# Substitutions in a minibinder against an archaeal DUF4435 protein

The target is a DUF4435 domain-containing protein from Archaea.

Target sequence: MRQTVYSIVNTARMMCTQYTGTILIVEGSTDARVYGRLVNETECRLIPATGKDKAISALELLENSSFGGVLAIVDADFWRLDGIDSNSSNLLLTDSHDLETMILHSDALDNVLSEFGSAKKIAELGKPIRDILLESGLLVEYLRWLSSPTKDNLSLKFKKLSFHKFVDEQTLRVSIDNLIRELKINSENSTLDENATKLKIMALGGAGHDIWQVCSGHDLVQILSIGLRNIFGNSRGKSVALEVVDGILRVAYGHSHFRLTRLHNSIKDWEKVNPPFRVLHPMHE

Starting binder sequence: SDREYLEQALANLKELLANAGNNGIAKYWIRLLKQLIEQALEKEDYSDADDLAGLYEKLKADHS

A model of the two together, with the target as the first chain:
Amino acid sequence: MRQTVYSIVNTARMMCTQYTGTILIVEGSTDARVYGRLVNETECRLIPATGKDKAISALELLENSSFGGVLAIVDADFWRLDGIDSNSSNLLLTDSHDLETMILHSDALDNVLSEFGSAKKIAELGKPIRDILLESGLLVEYLRWLSSPTKDNLSLKFKKLSFHKFVDEQTLRVSIDNLIRELKINSENSTLDENATKLKIMALGGAGHDIWQVCSGHDLVQILSIGLRNIFGNSRGKSVALEVVDGILRVAYGHSHFRLTRLHNSIKDWEKVNPPFRVLHPMHE
Amino acid sequence: SDREYLEQALANLKELLANAGNNGIAKYWIRLLKQLIEQALEKEDYSDADDLAGLYEKLKADHS
Repeated sequence: MRQTVYSIVNTARMMCTQYTGTILIVEGSTDARVYGRLVNETECRLIPATGKDKAISALELLENSSFGGVLAIVDADFWRLDGIDSNSSNLLLTDSHDLETMILHSDALDNVLSEFGSAKKIAELGKPIRDILLESGLLVEYLRWLSSPTKDNLSLKFKKLSFHKFVDEQTLRVSIDNLIRELKINSENSTLDENATKLKIMALGGAGHDIWQVCSGHDLVQILSIGLRNIFGNSRGKSVALEVVDGILRVAYGHSHFRLTRLHNSIKDWEKVNPPFRVLHPMHE
Repeated sequence: SDREYLEQALANLKELLANAGNNGIAKYWIRLLKQLIEQALEKEDYSDADDLAGLYEKLKADHS
């Protein structure tokens, strides 16, 4: 069944016929799998949306009908960079661009590197793997932001973009020429001016933004999967496929990581303002 | 001239790159601008010279 904003709202209302706790709307099913392990399941039930816009719209409809105990958590995306504020005290954002960047910022990345990485190759690199991932993603991510409606509103399509065409498997260095060429092909946009685009990326990137707000964790996980094949690992094929790495990162992320985040504190603040509704486990250590 | 300005900018970018230390993001932007200036000089194509100069001056100010 296709999800609509109204199907989310109806699900929340049906739950409340026999349930009086918190309803937490999240952006998607993978988000629900992570947050579902972090919330108190006796006090908080999740509804996964199919995207940020649907999650926000469902929250708005529930708020307008005076529905109590609803909270939404969505990815920040470029909102902090663009100065876009949440217009609801019941809408919280990830600390960084998305949930995946929160996970990659945590020691969950170190668990993946321990399992699939080469300790020798990592030591020989002489710099943090997080820094290598962020540097490798830099151009793709600034191009995503540049193409967004708040910037140049370009008609660039990043869905199914072939990272191997512009990311060097041995170094993780990105060819900006290959990247722009692949985006033109993937977007069917033969009129994009390549030199002008490079200049615009430089102008946007030169302002010194928080790279954890710029970078999509989905892209960084893809780069991590590439890097595990050679530069900092020896794995090939299915053992470090994107789905495998993505899933292991989600499983490695737990309470000890989440309790250190600004999002966790924001949820605590929400609970204080919204009695008797709870989301998080009591502090029983 | 545009050529002389860009040649001086290129020389200064090489020095900035040598002095950037462990700042990989800053090095990335310096290398990209260096590459674009080198291409303009090689092709003798100064149609973007004003834009390149603006980017160089911004980058220089940020690293001075």

All structures and outcomes described here are computed from a structural model, so they are plausible predictions that no measurement has verified.

## The start of helix 2 and the edges of the interface

The first mutant, G24K, ranks worse than the starting design, which stays as the baseline, the best design so far. Binder G24, early in helix 2, only grazes target E135, and with lysine there the binder cannot be placed reliably. Lysine could in principle pair with the glutamate, so the result suggests a lack of room.

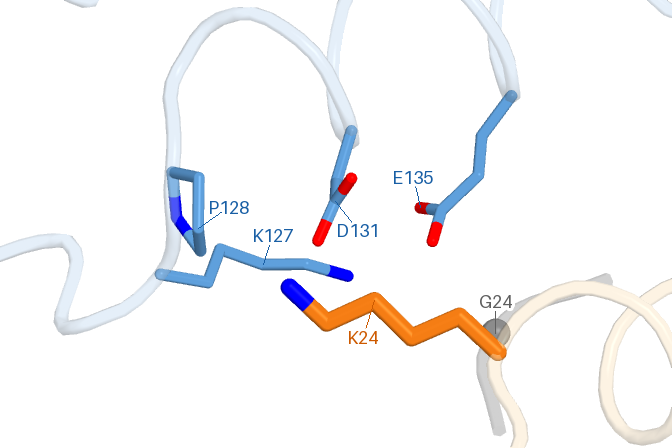
G24K laid onto the earlier pose, with the old residue in gray, the new one in orange and target K127, P128, D131 and E135 in blue. Only one of the repeated predictions is pictured each time, with dashes for its possible hydrogen bonds; a bond that most other predictions lack is treated as absent in the text.

D62E, near the end of helix 3, leaves computed binding about level and is not kept. Either acidic side chain just brushes target G206, and an added contact between binder Y28 and target E135 brings no evident benefit.

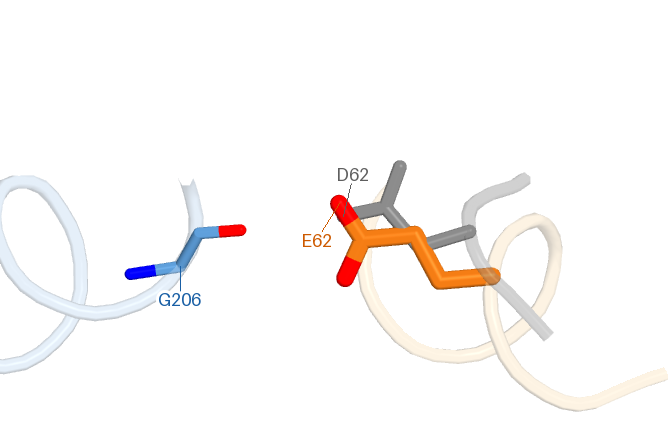
D62E beside target G206.

The loop substitution D48E ranks about the same as the baseline and is not adopted. D48 rests against target L199, whereas the longer glutamate reaches target N195 and forms a salt bridge with K198. The pose shifts, bringing binder K43 near the like charge of K198 and separating binder Y28 and L32 from target L139, V174 and I176. These gains and losses may cancel.

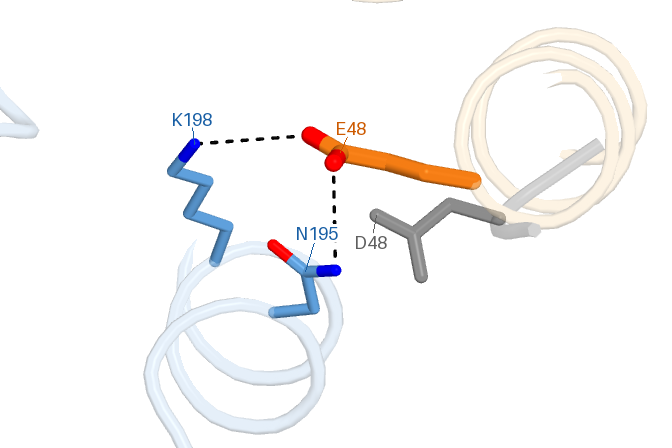
D48E with target N195 and K198, the old binder laid onto the new pose.

## The hydrophobic faces of helices 2 and 3

With L55F, in helix 3, the modelled interface improves greatly. The leucine lies against target L199, M202 and A203; the phenylalanine keeps M202 and A203, and its broad ring may fit this nonpolar surface better. Elsewhere, the backbone at binder N22 and G24 gains hydrogen bonds to target K127 and E135, respectively, and binder Y28 settles against target V174, while binder L52 leaves L199. This mutant becomes the baseline.

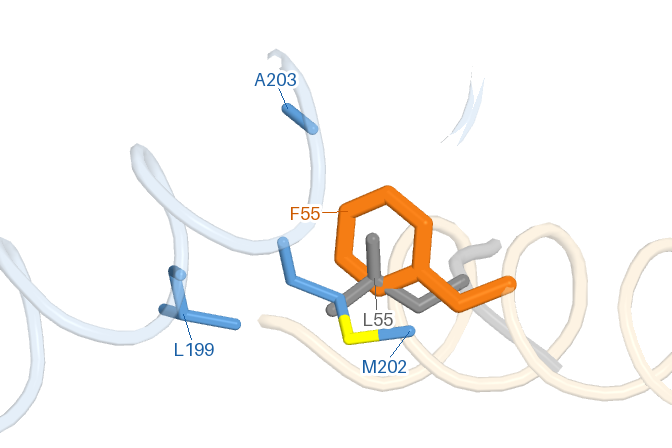
L55F with target L199, M202 and A203.

Y28V, in helix 2, outperforms that baseline in silico and is carried forward. Valine keeps the tyrosine's contacts with target L138 and L139 but gives up target V174, including a hydrogen bond to its backbone. Hydrogen bonds from binder G24 to target E135 and from binder Q35 to target K198 also disappear, as does the packing of binder K58 against target G206. A compact side chain may suit the leucines, but these losses do not explain the gain.

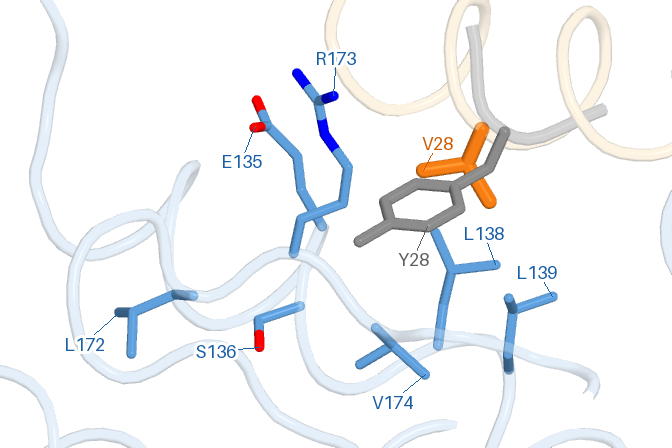
Y28V amid target E135, L138, L139 and V174.

## Polar positions flanking the hydrophobic faces

Computed binding goes down sharply with D51E, in helix 3. In the baseline, D51 has no lasting contact with the target; the glutamate reaches target L199, and the binder adopts a different pose. Extending a charge toward this nonpolar patch may be what disturbs it.

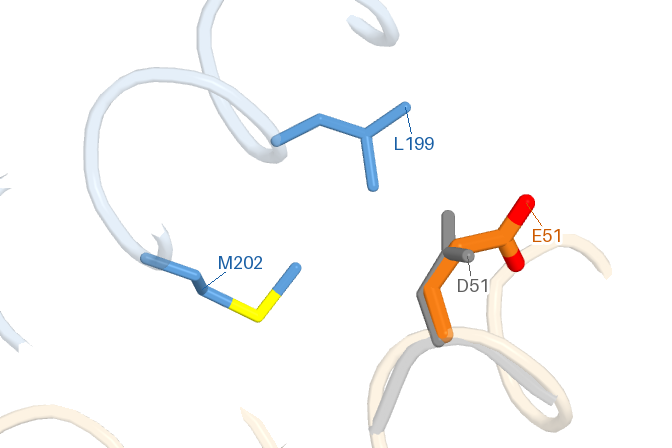
D51E with target L199 and M202, the old binder laid onto the new pose.

The combination of G24Y, Q35Y and D48Y is computed to be highly unfavorable. In the baseline, G24 skims target K127 and E135, Q35 hydrogen bonds to target D177, and D48 meets target L199. The mutant has no dependable placement. Crowding at position 24 would agree with G24K, although the individual effects cannot be separated.

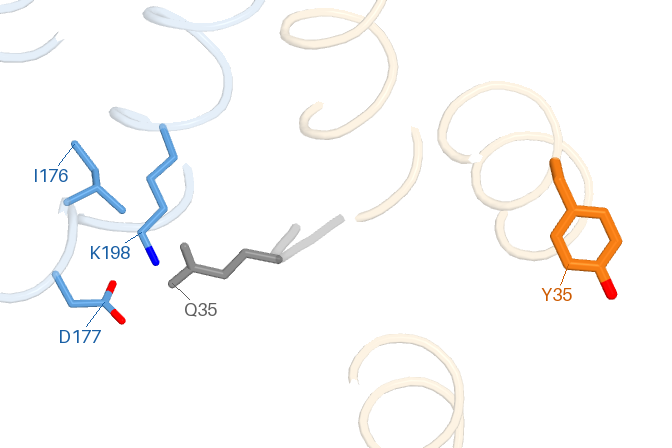
Q35Y laid onto the earlier pose, near target I176, D177 and K198.

R31A, in helix 2, ranks far worse. Binder R31 sits close to target R173, so removing its charge might be expected to relieve repulsion. Instead the pose changes, leaving the alanine in faint contact with target E135 and L138. A large side chain here may help set the binder's orientation.

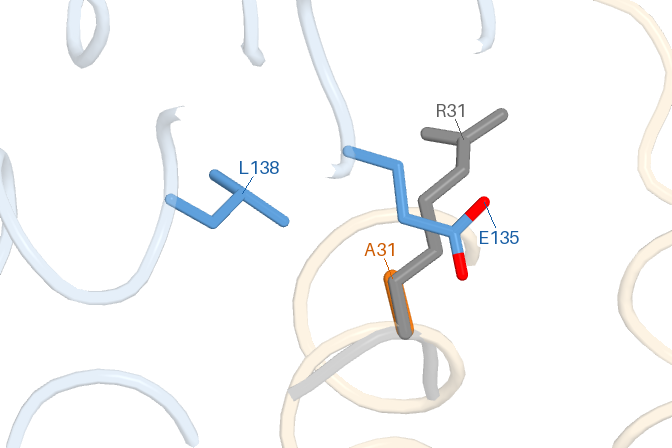
R31A with target E135 and L138, the old binder laid onto the new pose.

## The middle of helix 2 and its neighbor on helix 3

The modelled interface deteriorates severely when V28Y, L32V and F55E are combined. In the baseline, V28 contacts target L138 and L139, L32 nestles among target I176, K198, I201 and M202, and F55 covers M202 and A203. The mutant's position is uncertain. Reversing Y28V, shortening L32 and putting a charge on a nonpolar surface could each contribute.

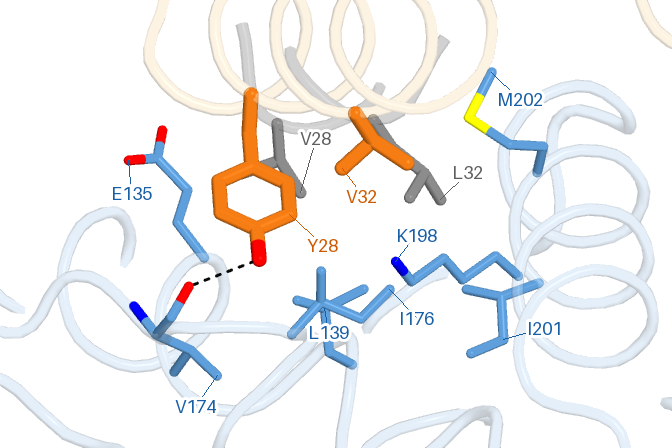
L32V and V28Y with target L139, V174, I176, K198, I201 and M202.

The mutant carrying R31F, L33K and L36F underperforms by a wide margin in silico. In its altered pose, F31 lies on target D131, E135, L138 and I211, and K33 lacks the leucine's contact with target M202. Where L36 met target K198 and L199, F36 meets L139, I176, K198, I201 and M202. The rings may favor a competing arrangement, but no single substitution can be blamed.

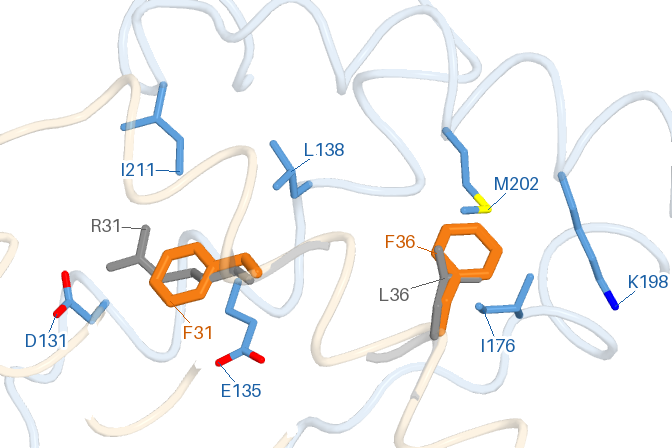
L36F and R31F with target E135, L138, I176, K198 and M202, the old binder laid onto the new pose.

L36W is computed to be unfavorable. Tryptophan retains target K198 and L199 and adds N195 and M202, while binder Q39 and D48 gain hydrogen bonds to target D177 and N195, respectively. However, binder L32 loses target K198 and I201, and D48 loses L199. The large ring appears to make its contacts at its neighbors' expense.

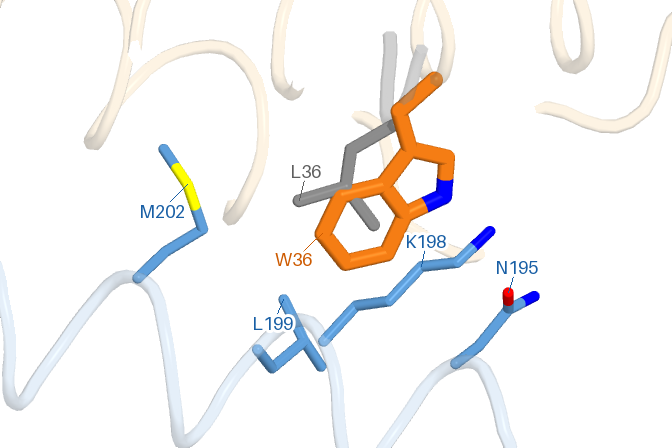
L36W with target N195, K198, L199 and M202.

With R31Y, computed binding is essentially unchanged, and the baseline keeps its arginine. Tyrosine removes the like charge near target R173 but finds no stable partner. Binder Q35 gains a hydrogen bond to target K198, and binder L32 loses target I201. Taken with R31A, this suggests that size matters more than charge here.

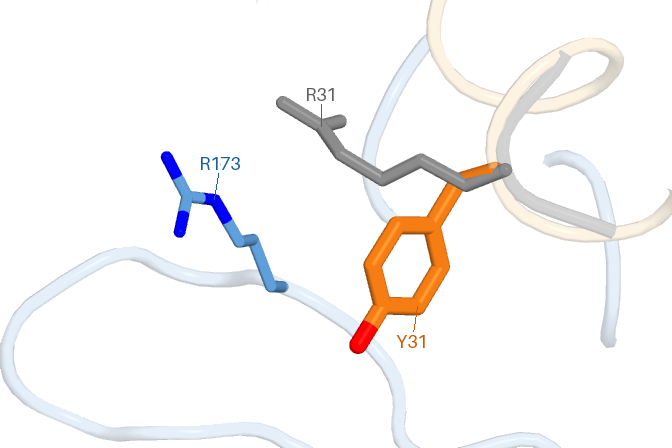
R31Y near target R173.

W29Q ranks far below the baseline. The binder's tryptophan spans target L138, L139, Y142, I201, M202 and G205, and with glutamine no reliable pose emerges. A smaller, polar side chain presumably cannot fill this largely hydrophobic pocket.

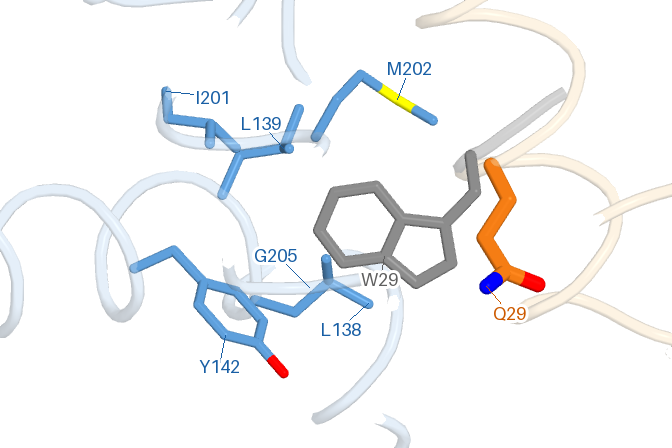
W29Q laid onto the earlier pose, with target L138, L139, Y142, I201, M202 and G205.

For F55E alone, computed binding drops steeply. A carboxylate replaces the ring over target M202 and A203, and the binder no longer has a well-defined placement, probably because burying an unpaired charge is costly. This substitution could suffice to explain the earlier result with V28Y and L32V, so the effect of L32V remains unknown.

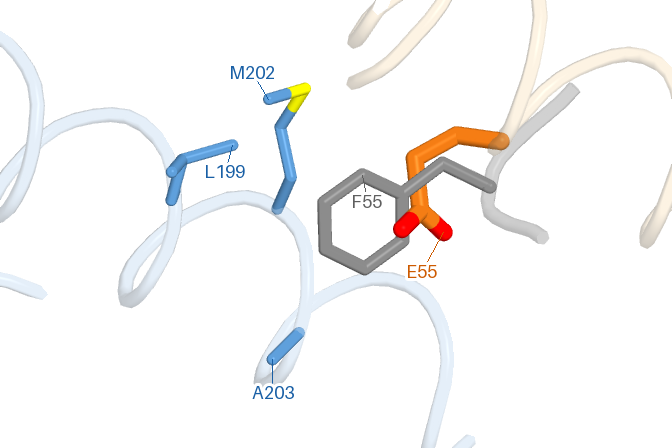
F55E with target L199, M202 and A203.

## The rim and positions outside the contact surface

G24H makes the modelled interface deteriorate markedly. The glycine's light contacts with target K127 and E135 give way to a glancing one between the histidine and target H209, and binder L32 parts from target I176. As with lysine, the start of helix 2 seems to accommodate a large side chain poorly.

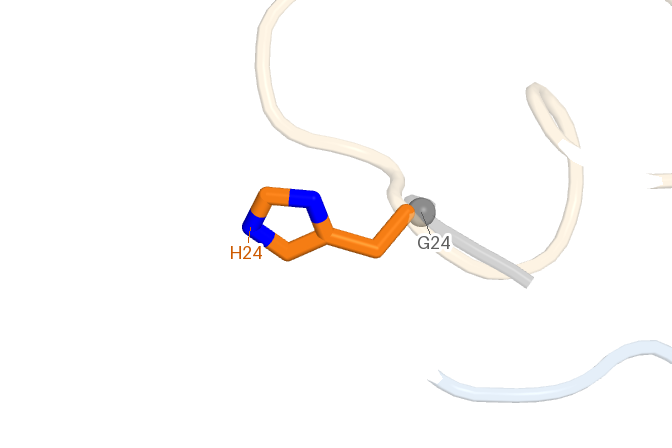
G24H, the old binder laid onto the new pose, with no target residue near enough to be drawn.

Together, G24H, Q35Y and K58L rank much worse than the baseline. H24 now leans on target K127, Y35 lies against target I176 and D177 while keeping the hydrogen bond to D177, and L58 sits more closely on target G206 than the lysine did. Meanwhile, binder L32 loses target K198 and I201, and binder L36 loses target L199. G24H is damaging by itself, so the result says little about the other substitutions except that they do not rescue it.

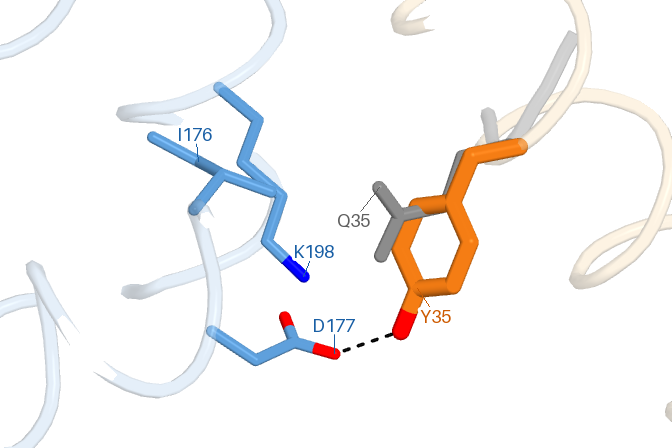
Q35Y with target I176, D177 and K198.

Computed binding goes up with L16M, K34I and D62K, and this mutant becomes the baseline. Positions 16, in helix 1, and 34, in helix 2, make no persistent target contact before or after, while K62 gains a marginal one with target G206. Elsewhere, binder R31 packs against target R173, binder D48 hydrogen bonds to target N195, and binder L59 meets target M202, although binder L32 loses target I176 and I201. The benefit may be indirect and cannot be assigned to any one substitution.

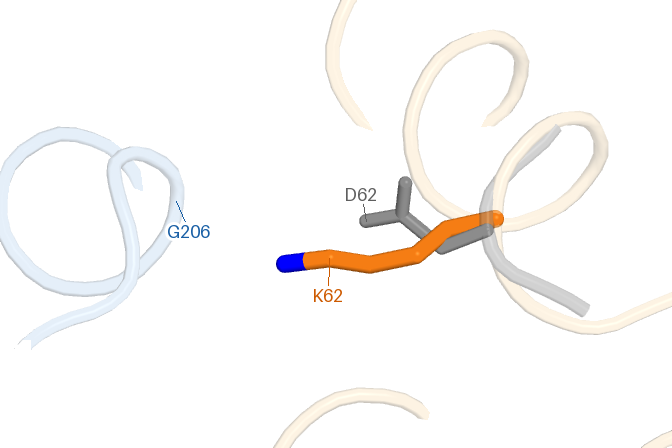
D62K beside target G206.

## The whole interface

The best design carries L16M, Y28V, K34I, L55F and D62K, and it ranks far better than the start, with a confidently predicted interface.

Final binder sequence: SDREYLEQALANLKEMLANAGNNGIAKVWIRLLIQLIEQALEKEDYSDADDLAGFYEKLKAKHS

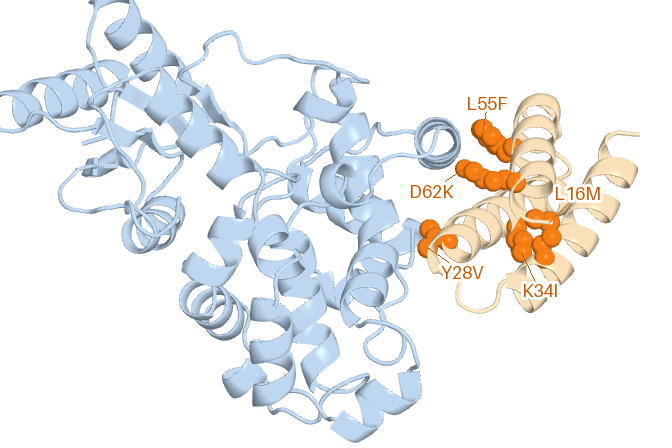
The final complex, with the target in pale blue, the binder in pale orange and the side chains that differ from the start as orange spheres.

The predictions favor a binder that covers the target's nonpolar surface, around L138, L139, L199 and M202, with helices 2 and 3. Binder W29 and F55 carry this interface: tryptophan occupies the pocket lined by target L138, Y142 and M202, and phenylalanine does much better than leucine over M202 and A203. Around them, valine is preferred to tyrosine at binder position 28 and leucine to tryptophan at 36, while binder L32, L33 and L59 add contacts with target M202.

At the rim, the favored design keeps glycine at binder position 24, a large side chain at 31 and the short aspartate at 51. Its hydrogen bonds join the binder's N22 backbone to target K127, binder Q35 to target D177 and K198, and binder D48 to target N195, although their individual value is not isolated. The predictions argue against bulk at 24, glutamine at 29, alanine at 31 and glutamate at 51 or 55, and against larger side chains whose new contacts displace the packing of their neighbors.